# Reading a Helical Binding Site: A Nanobody Against a DUF86 Protein

The most distinctive residue of this site was a tryptophan, a broad aromatic side chain on a target helix with glutamates and leucines for neighbors. Around it the surface was mixed: greasy patches, a run of acidic residues, and a loop carrying both an arginine and an aspartate. A binder had to satisfy all of these at once.

The target was a bacterial DUF86 domain-containing protein, and the binder was a nanobody, a single antibody domain that makes contact mainly through three loops, CDR1, CDR2 and CDR3. Every structure and every outcome below was computed by a model judging the interface; none was measured.

Target sequence: MYNRKWKFRVDHILQSIQNIQDYTKSMTFNAFENDRKTVDAVVRNFLIIGEAVKFIPVNVQNRYKDIPWEVMRGMRNVLVHDYDRVKEEVLWETIQLEIQPLIPLLKKILDETDD

Starting nanobody sequence: QVQLVESGGGSVQPGESLRLSCQASGRTDRIFRMAWYRQAPGKQRELVARILRTGDPDYGDSAWGRFTISRDNTRNTVYLQMTSLNVEDTAVYYCNGEALKAPYSSDVYDYWGRGTQVTVSS

Computed backbone of the complex, before any changes:
Amino acid sequence: MYNRKWKFRVDHILQSIQNIQDYTKSMTFNAFENDRKTVDAVVRNFLIIGEAVKFIPVNVQNRYKDIPWEVMRGMRNVLVHDYDRVKEEVLWETIQLEIQPLIPLLKKILDETDD
Amino acid sequence: QVQLVESGGGSVQPGESLRLSCQASGRTDRIFRMAWYRQAPGKQRELVARILRTGDPDYGDSAWGRFTISRDNTRNTVYLQMTSLNVEDTAVYYCNGEALKAPYSSDVYDYWGRGTQVTVSS
């Protein structure tokens, strides 16, 4: 029984963000929306992110309120129930505008925690 | 609730240019796509151009090569730069915004401006 189990979930989130960035590197939106394999891989990584958030303790989430935990969980819930209805435009905007700022915030958790 | 207000319409001669503006106000945070449509007399409303928050544009057939859509997210404003105008471009131009009903939902609200008239005549 280790206090570190949830830190591995933070690492999983970081790795999934890196995967999404790697998969979409140098793409245009037109290339992304017409590349079903890449879209499906991106969706898979967003699902991993949202699932991992569920295993991060509420007290940790409350300590790091700058991270949009509820948005990350909500994305997974939508993708599980409405996968074929998620607009590639929304995925693309999330990739381009929203995931990179999470990286330093999540790394801060890993650097600070022996709480 | 979102309000969209167009400006920049007017009368010009063939070959001239116009720049349309659309300013969004209200709850704009869920708007993922802005667009310009137009409706000429006796015709159906048609897509001219659309643009994502990332700045990625997509153009309808009527705009190809002559019109440029852009947006300024700090001013919540979308622009349509029209060049080489001809009589066939005479129409009411409408601003459209699509907003998600919920995060990552497939369901959207559509918001429309009142339109701005563009008239091209010699």

Residues were numbered straight along each chain, not by an antibody scheme. The tryptophan was the target's Trp92. In the starting model, the binder's CDR2 covered it with Thr54 and Asp56, while Arg53 paired with the target's Glu93 and Glu98. CDR1 placed Phe32 and Arg33 near the target's Glu89, and CDR3 set Tyr104 in a greasy pocket. Each candidate changed the current lead, which at first was this starting design.

## R33Y, D56E and S106K

This candidate altered all three loops. In CDR1, Arg33 formed a salt bridge with the target's Glu89. In CDR2, Asp56 hydrogen-bonded to Trp92. In CDR3, Ser106 rested against the target's Arg85.

Binding was evaluated for the three mutations together, which were predicted to hurt binding badly. The model gave no dependable placement for the new side chains, so their contacts could not be read. One likely factor was charge: tyrosine could not replace arginine's salt bridge, and Lys106 brought a positive charge toward Arg85. The shares of the three mutations could not be separated, and the current lead stayed.

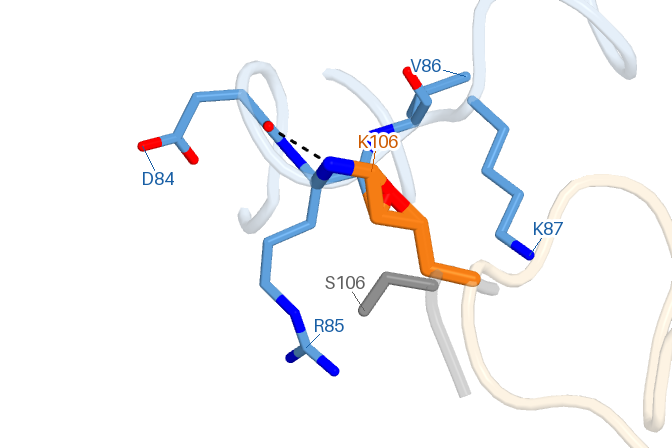
The S106K change, with the old side chain in gray, the new one in orange and the target's Asp84, Arg85, Val86 and Lys87 in blue. In every panel, a dashed line is a polar contact in that particular model; only those that persist from model to model count as bonds in the text.

## P103S and Y104R

Both mutations fell in CDR3. Pro103 had no steady contact with the target, whereas Tyr104 lay against the target's Val71, Met75, Val78 and Val90.

So, the P103S, Y104R variant versus the current lead: the variant was predicted to bind far more weakly. No trustworthy pose emerged. The probable reason was polarity, since arginine put a charge where tyrosine had met a mostly greasy surface. P103S came along with it, so the blame was not proven. The lead was unchanged.

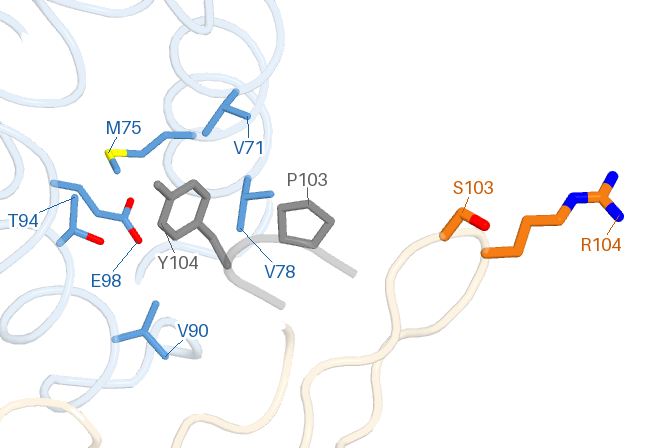
Y104R and P103S laid onto the earlier design's pose, near the target's Val71, Met75, Val78, Val90, Thr94 and Glu98.

## R33N, T54L and S106M

Arg33 again gave up its place beside Glu89, this time to asparagine. Thr54, which touched the target's Trp92, Glu93, Gln96 and Leu97, became leucine, and Ser106, next to Arg85, became methionine.

The triple variant, set against the current lead, was a much weaker binder of the target by prediction. Its new contacts could not be assigned with any confidence. Asparagine is neutral, so the loss of the salt bridge to Glu89 probably contributed, but three mutations together left the cause open. The lead stood.

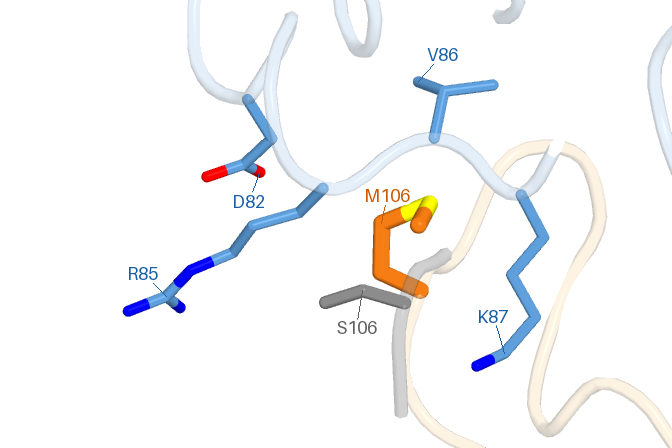
S106M laid onto the earlier design's pose, near the target's Asp82, Arg85, Val86 and Lys87.

## L52I and T54R

Both positions were in CDR2. Leu52 sat against the target's Phe29 and Glu89, and Thr54 covered Trp92 and its neighbors.

The L52I and T54R pair was assessed; the binder was predicted to underperform the current lead by a wide margin. The model could not settle the altered loop on the target. Arginine is much larger than threonine, so crowding near Trp92 was a reasonable suspicion, though this pair alone could not confirm it. Neither mutation was kept.

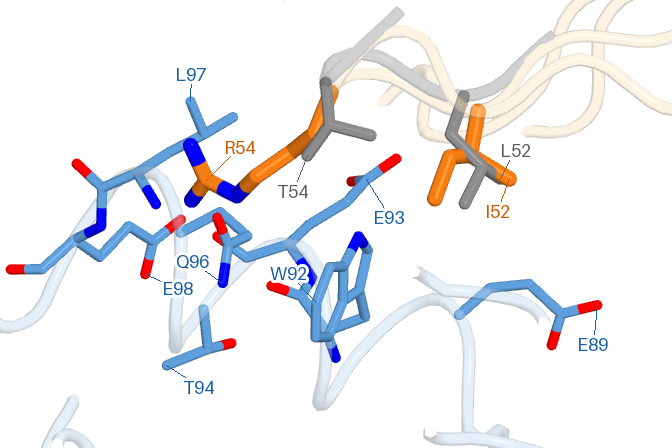
T54R and L52I laid onto the earlier design's pose, near the target's Glu89, Trp92, Glu93, Thr94, Gln96, Leu97 and Glu98.

## F32L, T54I and D56S

Phe32, in CDR1, touched the target's Lys87, Glu89 and Val90. Thr54 and Asp56 were the two CDR2 residues at Trp92, one by close contact and the other by a hydrogen bond.

After these three mutations, the binder was predicted to hold on to the target far more loosely than the current lead did. Again there was no reliable set of new contacts. Leucine removed an aromatic ring, isoleucine added bulk, and serine removed a negative charge; any of these might have mattered. The lead remained as it was.

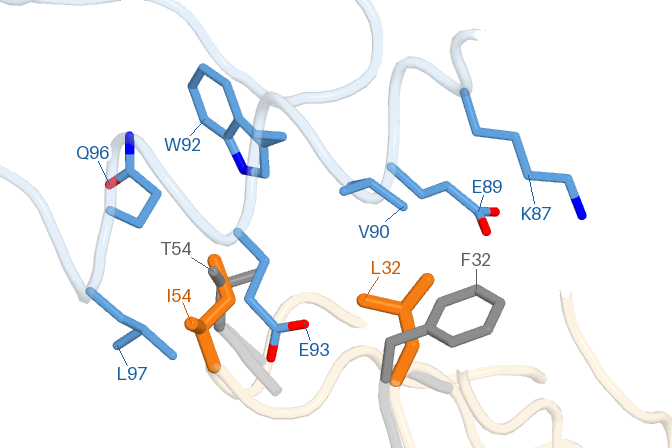
T54I and F32L, shown with the target's Lys87, Glu89, Val90, Trp92, Glu93, Gln96 and Leu97.

## F32V and L52F

Here Phe32, beside Lys87, Glu89 and Val90, became the smaller valine, while Leu52, beside Phe29 and Glu89, became the larger phenylalanine.

Binding was evaluated for the pair, which was predicted to hurt binding severely. The modelled placement was too uncertain to interpret. Either the lost ring at 32 or the added bulk at 52 could have been responsible, and the pair did not say which. The lead carried on without them.

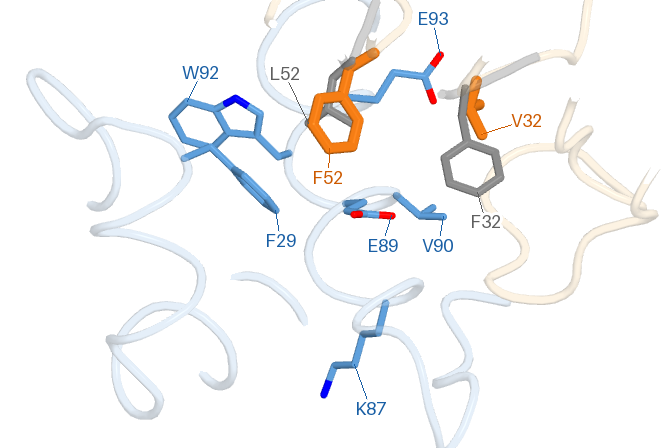
L52F and F32V, shown with the target's Phe29, Lys87, Glu89, Val90, Trp92 and Glu93.

## L52F

This candidate tested the phenylalanine alone, with Phe32 left in place. Leu52 still had its contacts with the target's Phe29 and Glu89.

So, the L52F variant versus the current lead: the variant was predicted to bind far more weakly. No firm pose was found. The single mutation was therefore enough for a large predicted loss, probably because the bulkier ring did not fit the space leucine had filled. The effect of F32V in the previous pair remained unknown. The lead did not change.

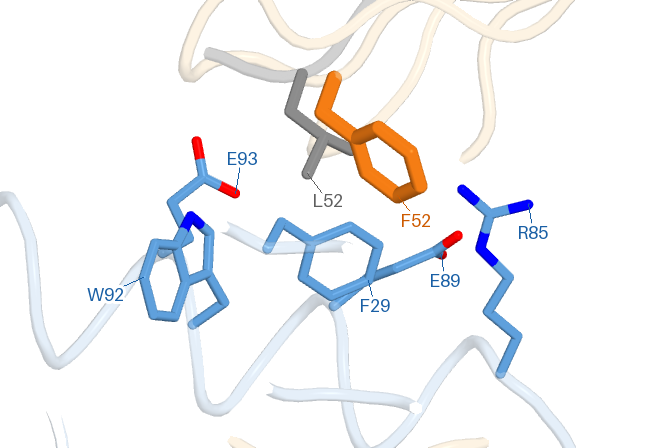
L52F, shown with the target's Phe29, Arg85, Glu89, Trp92 and Glu93.

## F32Y and L52I

The same two positions were changed more gently. Phe32, against Lys87, Glu89 and Val90, became tyrosine, and Leu52, against Phe29 and Glu89, became isoleucine.

The F32Y, L52I variant, set against the current lead, was predicted to be a stronger binder of the target. Tyr32 kept all three of the old contacts, and Ile52 kept both of its own while adding Glu93. The likely reason was conservation of character: an aromatic ring stayed at 32 and a medium-sized greasy side chain at 52. The gain belonged to the pair. Both mutations were carried forward in a new lead.

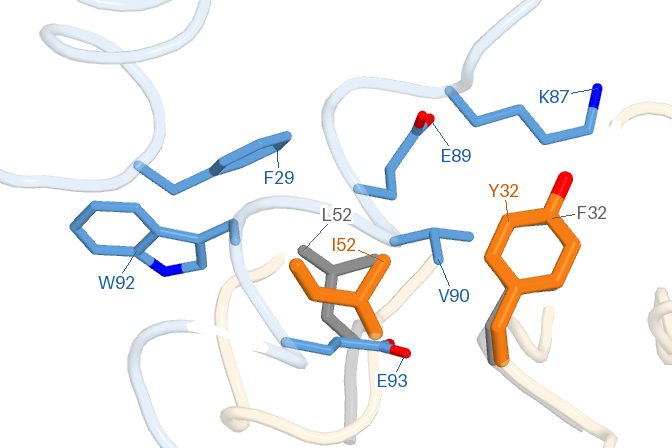
F32Y and L52I, shown with the target's Phe29, Lys87, Glu89, Val90, Trp92 and Glu93.

## S106A

In the new lead, Ser106 hydrogen-bonded to the target's Asp82 and Arg85 and also lay against Arg85. Alanine could not make side-chain hydrogen bonds.

S106A was assessed; the binder was predicted to perform like the current lead. Ala106 still touched Asp82 and Arg85. The serine's hydrogen bonds therefore seemed to add little, perhaps because this polar spot was open to water. The lead kept its serine.

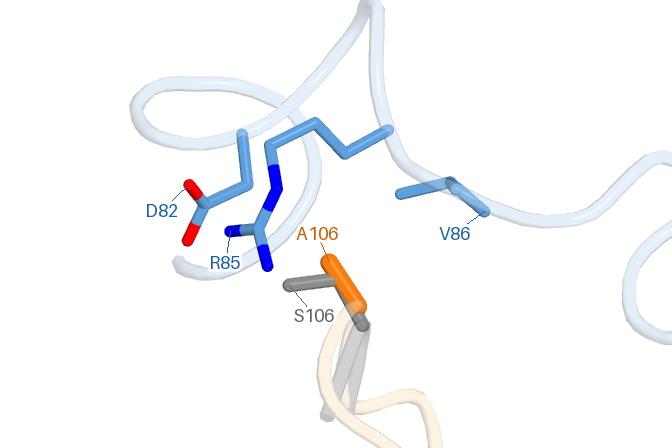
S106A, shown with the target's Asp82, Arg85 and Val86.

## R53I

Arg53, in CDR2, was heavily engaged. Its side chain formed salt bridges with the target's Glu93 and Glu98, it lay against Glu93 and Leu97, and its backbone hydrogen-bonded to Glu93.

After R53I, the binder was predicted to hold on to the target far more loosely than the current lead did. The new side chain had no dependable placement. With only one mutation, the inference was fairly direct: isoleucine has no charge to offer two glutamates. Arg53 stayed in the lead.

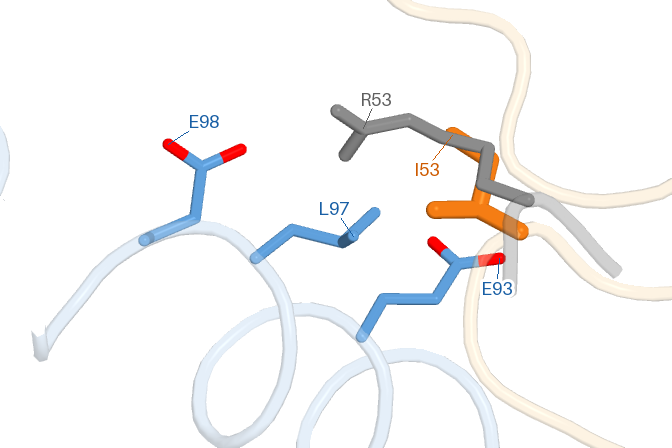
R53I laid onto the earlier design's pose, near the target's Glu93, Leu97 and Glu98.

## S106Y

Position 106 was tried again, now with a large aromatic side chain in place of the serine that met Asp82 and Arg85.

Binding was evaluated for S106Y, which was predicted to hurt binding, plainly but not drastically. Tyr106 still lay against Arg85, but the hydrogen bonds to Asp82 and Arg85 were gone. Since alanine had also lost them at no predicted cost, size was the likelier problem. The lead was retained.

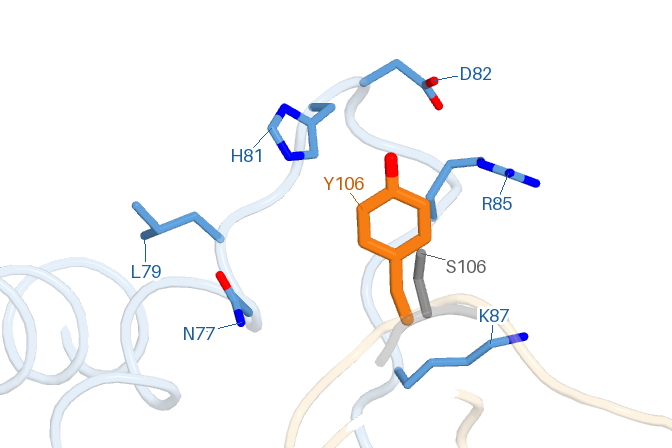
S106Y, shown with the target's Asn77, Leu79, His81, Asp82, Arg85 and Lys87.

## D29S, I52L and P57A

Asp29 in CDR1 and Pro57 in CDR2 had no steady contact with the target. Ile52 touched Phe29, Glu89 and Glu93, and this candidate returned it to leucine.

So, the D29S, I52L, P57A variant versus the current lead: the two were predicted to bind about the same. Leu52 made the same three contacts, and the binder's Tyr104 gained a hydrogen bond to the target's Thr94. Leucine and isoleucine are close in size and greasiness, which probably made them interchangeable here. None of the three mutations was adopted.

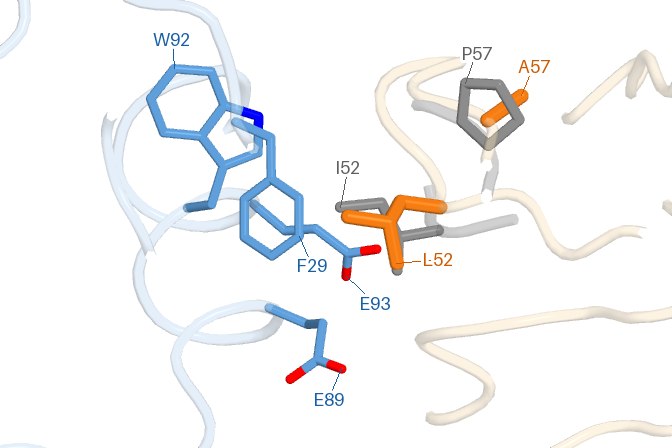
I52L and P57A, shown with the target's Phe29, Glu89, Trp92 and Glu93.

## S106T

Threonine is only slightly larger than the serine it replaced, which still hydrogen-bonded to the target's Asp82 and Arg85.

The S106T variant, set against the current lead, was predicted to be an equivalent binder of the target. Thr106 touched Arg85 and Val86, without the former hydrogen bonds. Its modest size probably let it fit. Serine stayed in the lead.

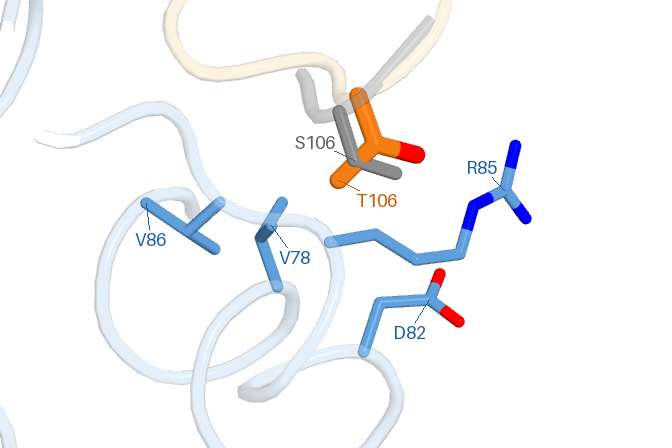
S106T, shown with the target's Val78, Asp82, Arg85 and Val86.

## Y109E

Tyr109, late in CDR3, had no steady contact with the target. The mutation replaced its aromatic ring with a negative charge.

Y109E was assessed; the binder was predicted to outperform the current lead. Glu109 made no steady contact either. Elsewhere, Tyr32 exchanged Lys87 for Val86, and Arg33 came to rest against Glu89. Arg50, however, now sat near the like-charged Arg85, and the binder's Asp107 lost its salt bridge with Arg85. These mixed shifts did not explain the gain. Y109E joined the lead.

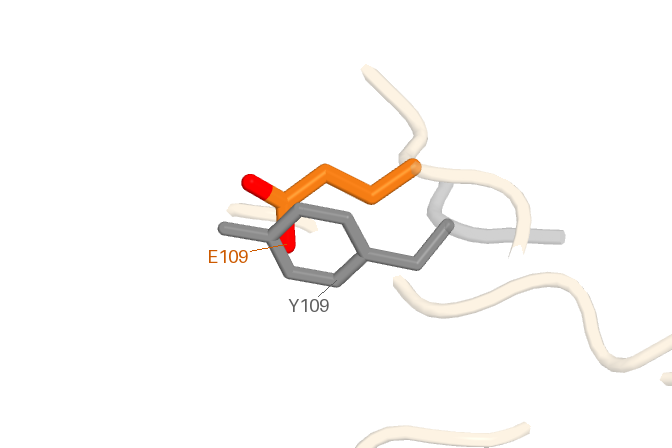
Y109E, at a position with no target residue close enough to be drawn.

## R33M, R50F and Y104E

Arg33 held a salt bridge with the target's Glu89, though Arg85 was also near. Arg50, in CDR2, faced that same Arg85. Tyr104 touched Val71, Gly74, Met75, Val78, Val90 and Thr94, with a hydrogen bond to Thr94.

After these mutations, the binder was predicted to hold on to the target far more loosely than the current lead did. The contacts could not be resolved. A charged glutamate in the greasy pocket was a plausible cause, but two arginines had gone as well. The lead was left alone.

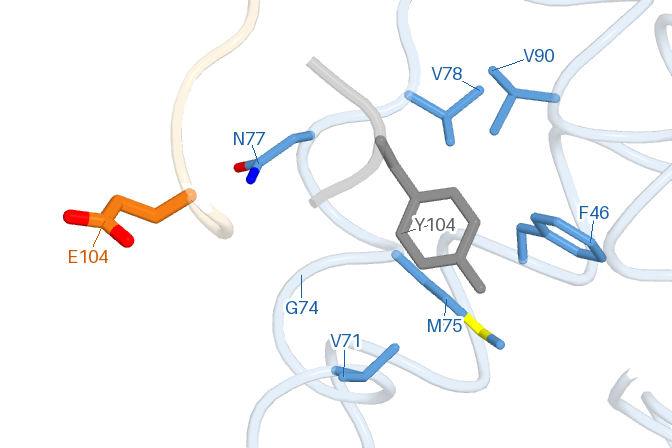
Y104E laid onto the earlier design's pose, near the target's Phe46, Val71, Gly74, Met75, Asn77, Val78 and Val90.

## P57A, E98P and V108T

None of these binder positions had a strong contact. Pro57 and the binder's own Glu98 had no steady one, and Val108 only grazed the target's Val86.

Binding was evaluated for the three mutations, which were predicted to help binding. The new residues made no steady contacts themselves. Instead, the side chain of Arg33 hydrogen-bonded to the backbone of the target's Asp84, and both Arg33 and Arg50 formed salt bridges with Asp84. Some contacts were lost, including Tyr104 with Val78. The new charge pairing may have accounted for the gain, but no single mutation could be credited. All three were carried forward.

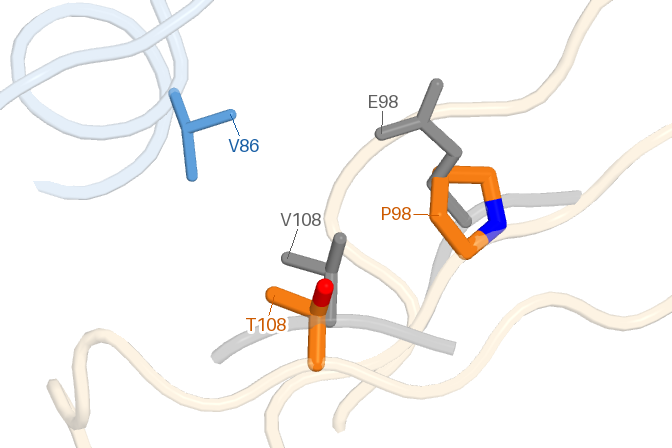
V108T and E98P, shown with the target's Val86.

## The final design

This last lead was the best design overall, predicted to bind far better than the starting nanobody. It carried F32Y, L52I, P57A, E98P, V108T and Y109E.

Final nanobody sequence: QVQLVESGGGSVQPGESLRLSCQASGRTDRIYRMAWYRQAPGKQRELVARIIRTGDADYGDSAWGRFTISRDNTRNTVYLQMTSLNVEDTAVYYCNGPALKAPYSSDTEDYWGRGTQVTVSS

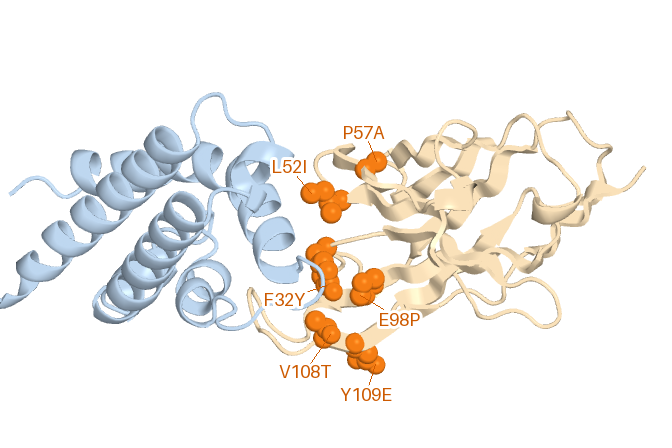
The whole final complex, with the target in pale blue, the binder in pale orange and the side chains that differ from the start as orange spheres.

## What this target wants from a binder

The predictions favored a positive charge at Arg53, facing the target's Glu93 and Glu98; its loss alone was costly. They also favored arginine at 33, near Glu89 and Asp84, though every neutral replacement there came with other mutations. Arg50 appeared useful beside Asp84, with the same reservation.

Position 52 favored a medium-sized greasy side chain: leucine and isoleucine both served, while phenylalanine did not. Position 32 seemed to prefer an aromatic ring, and Tyr104 seemed to suit its greasy pocket better than a charged residue, but neither point was isolated. Near Trp92, keeping the small Thr54 and the hydrogen-bonding Asp56 looked prudent, since their replacements appeared only in poor combinations.

At 106, small side chains were favored and tyrosine was not. Finally, residues away from the contact surface deserved attention: Y109E helped by prediction without touching the target, for reasons the contacts did not reveal.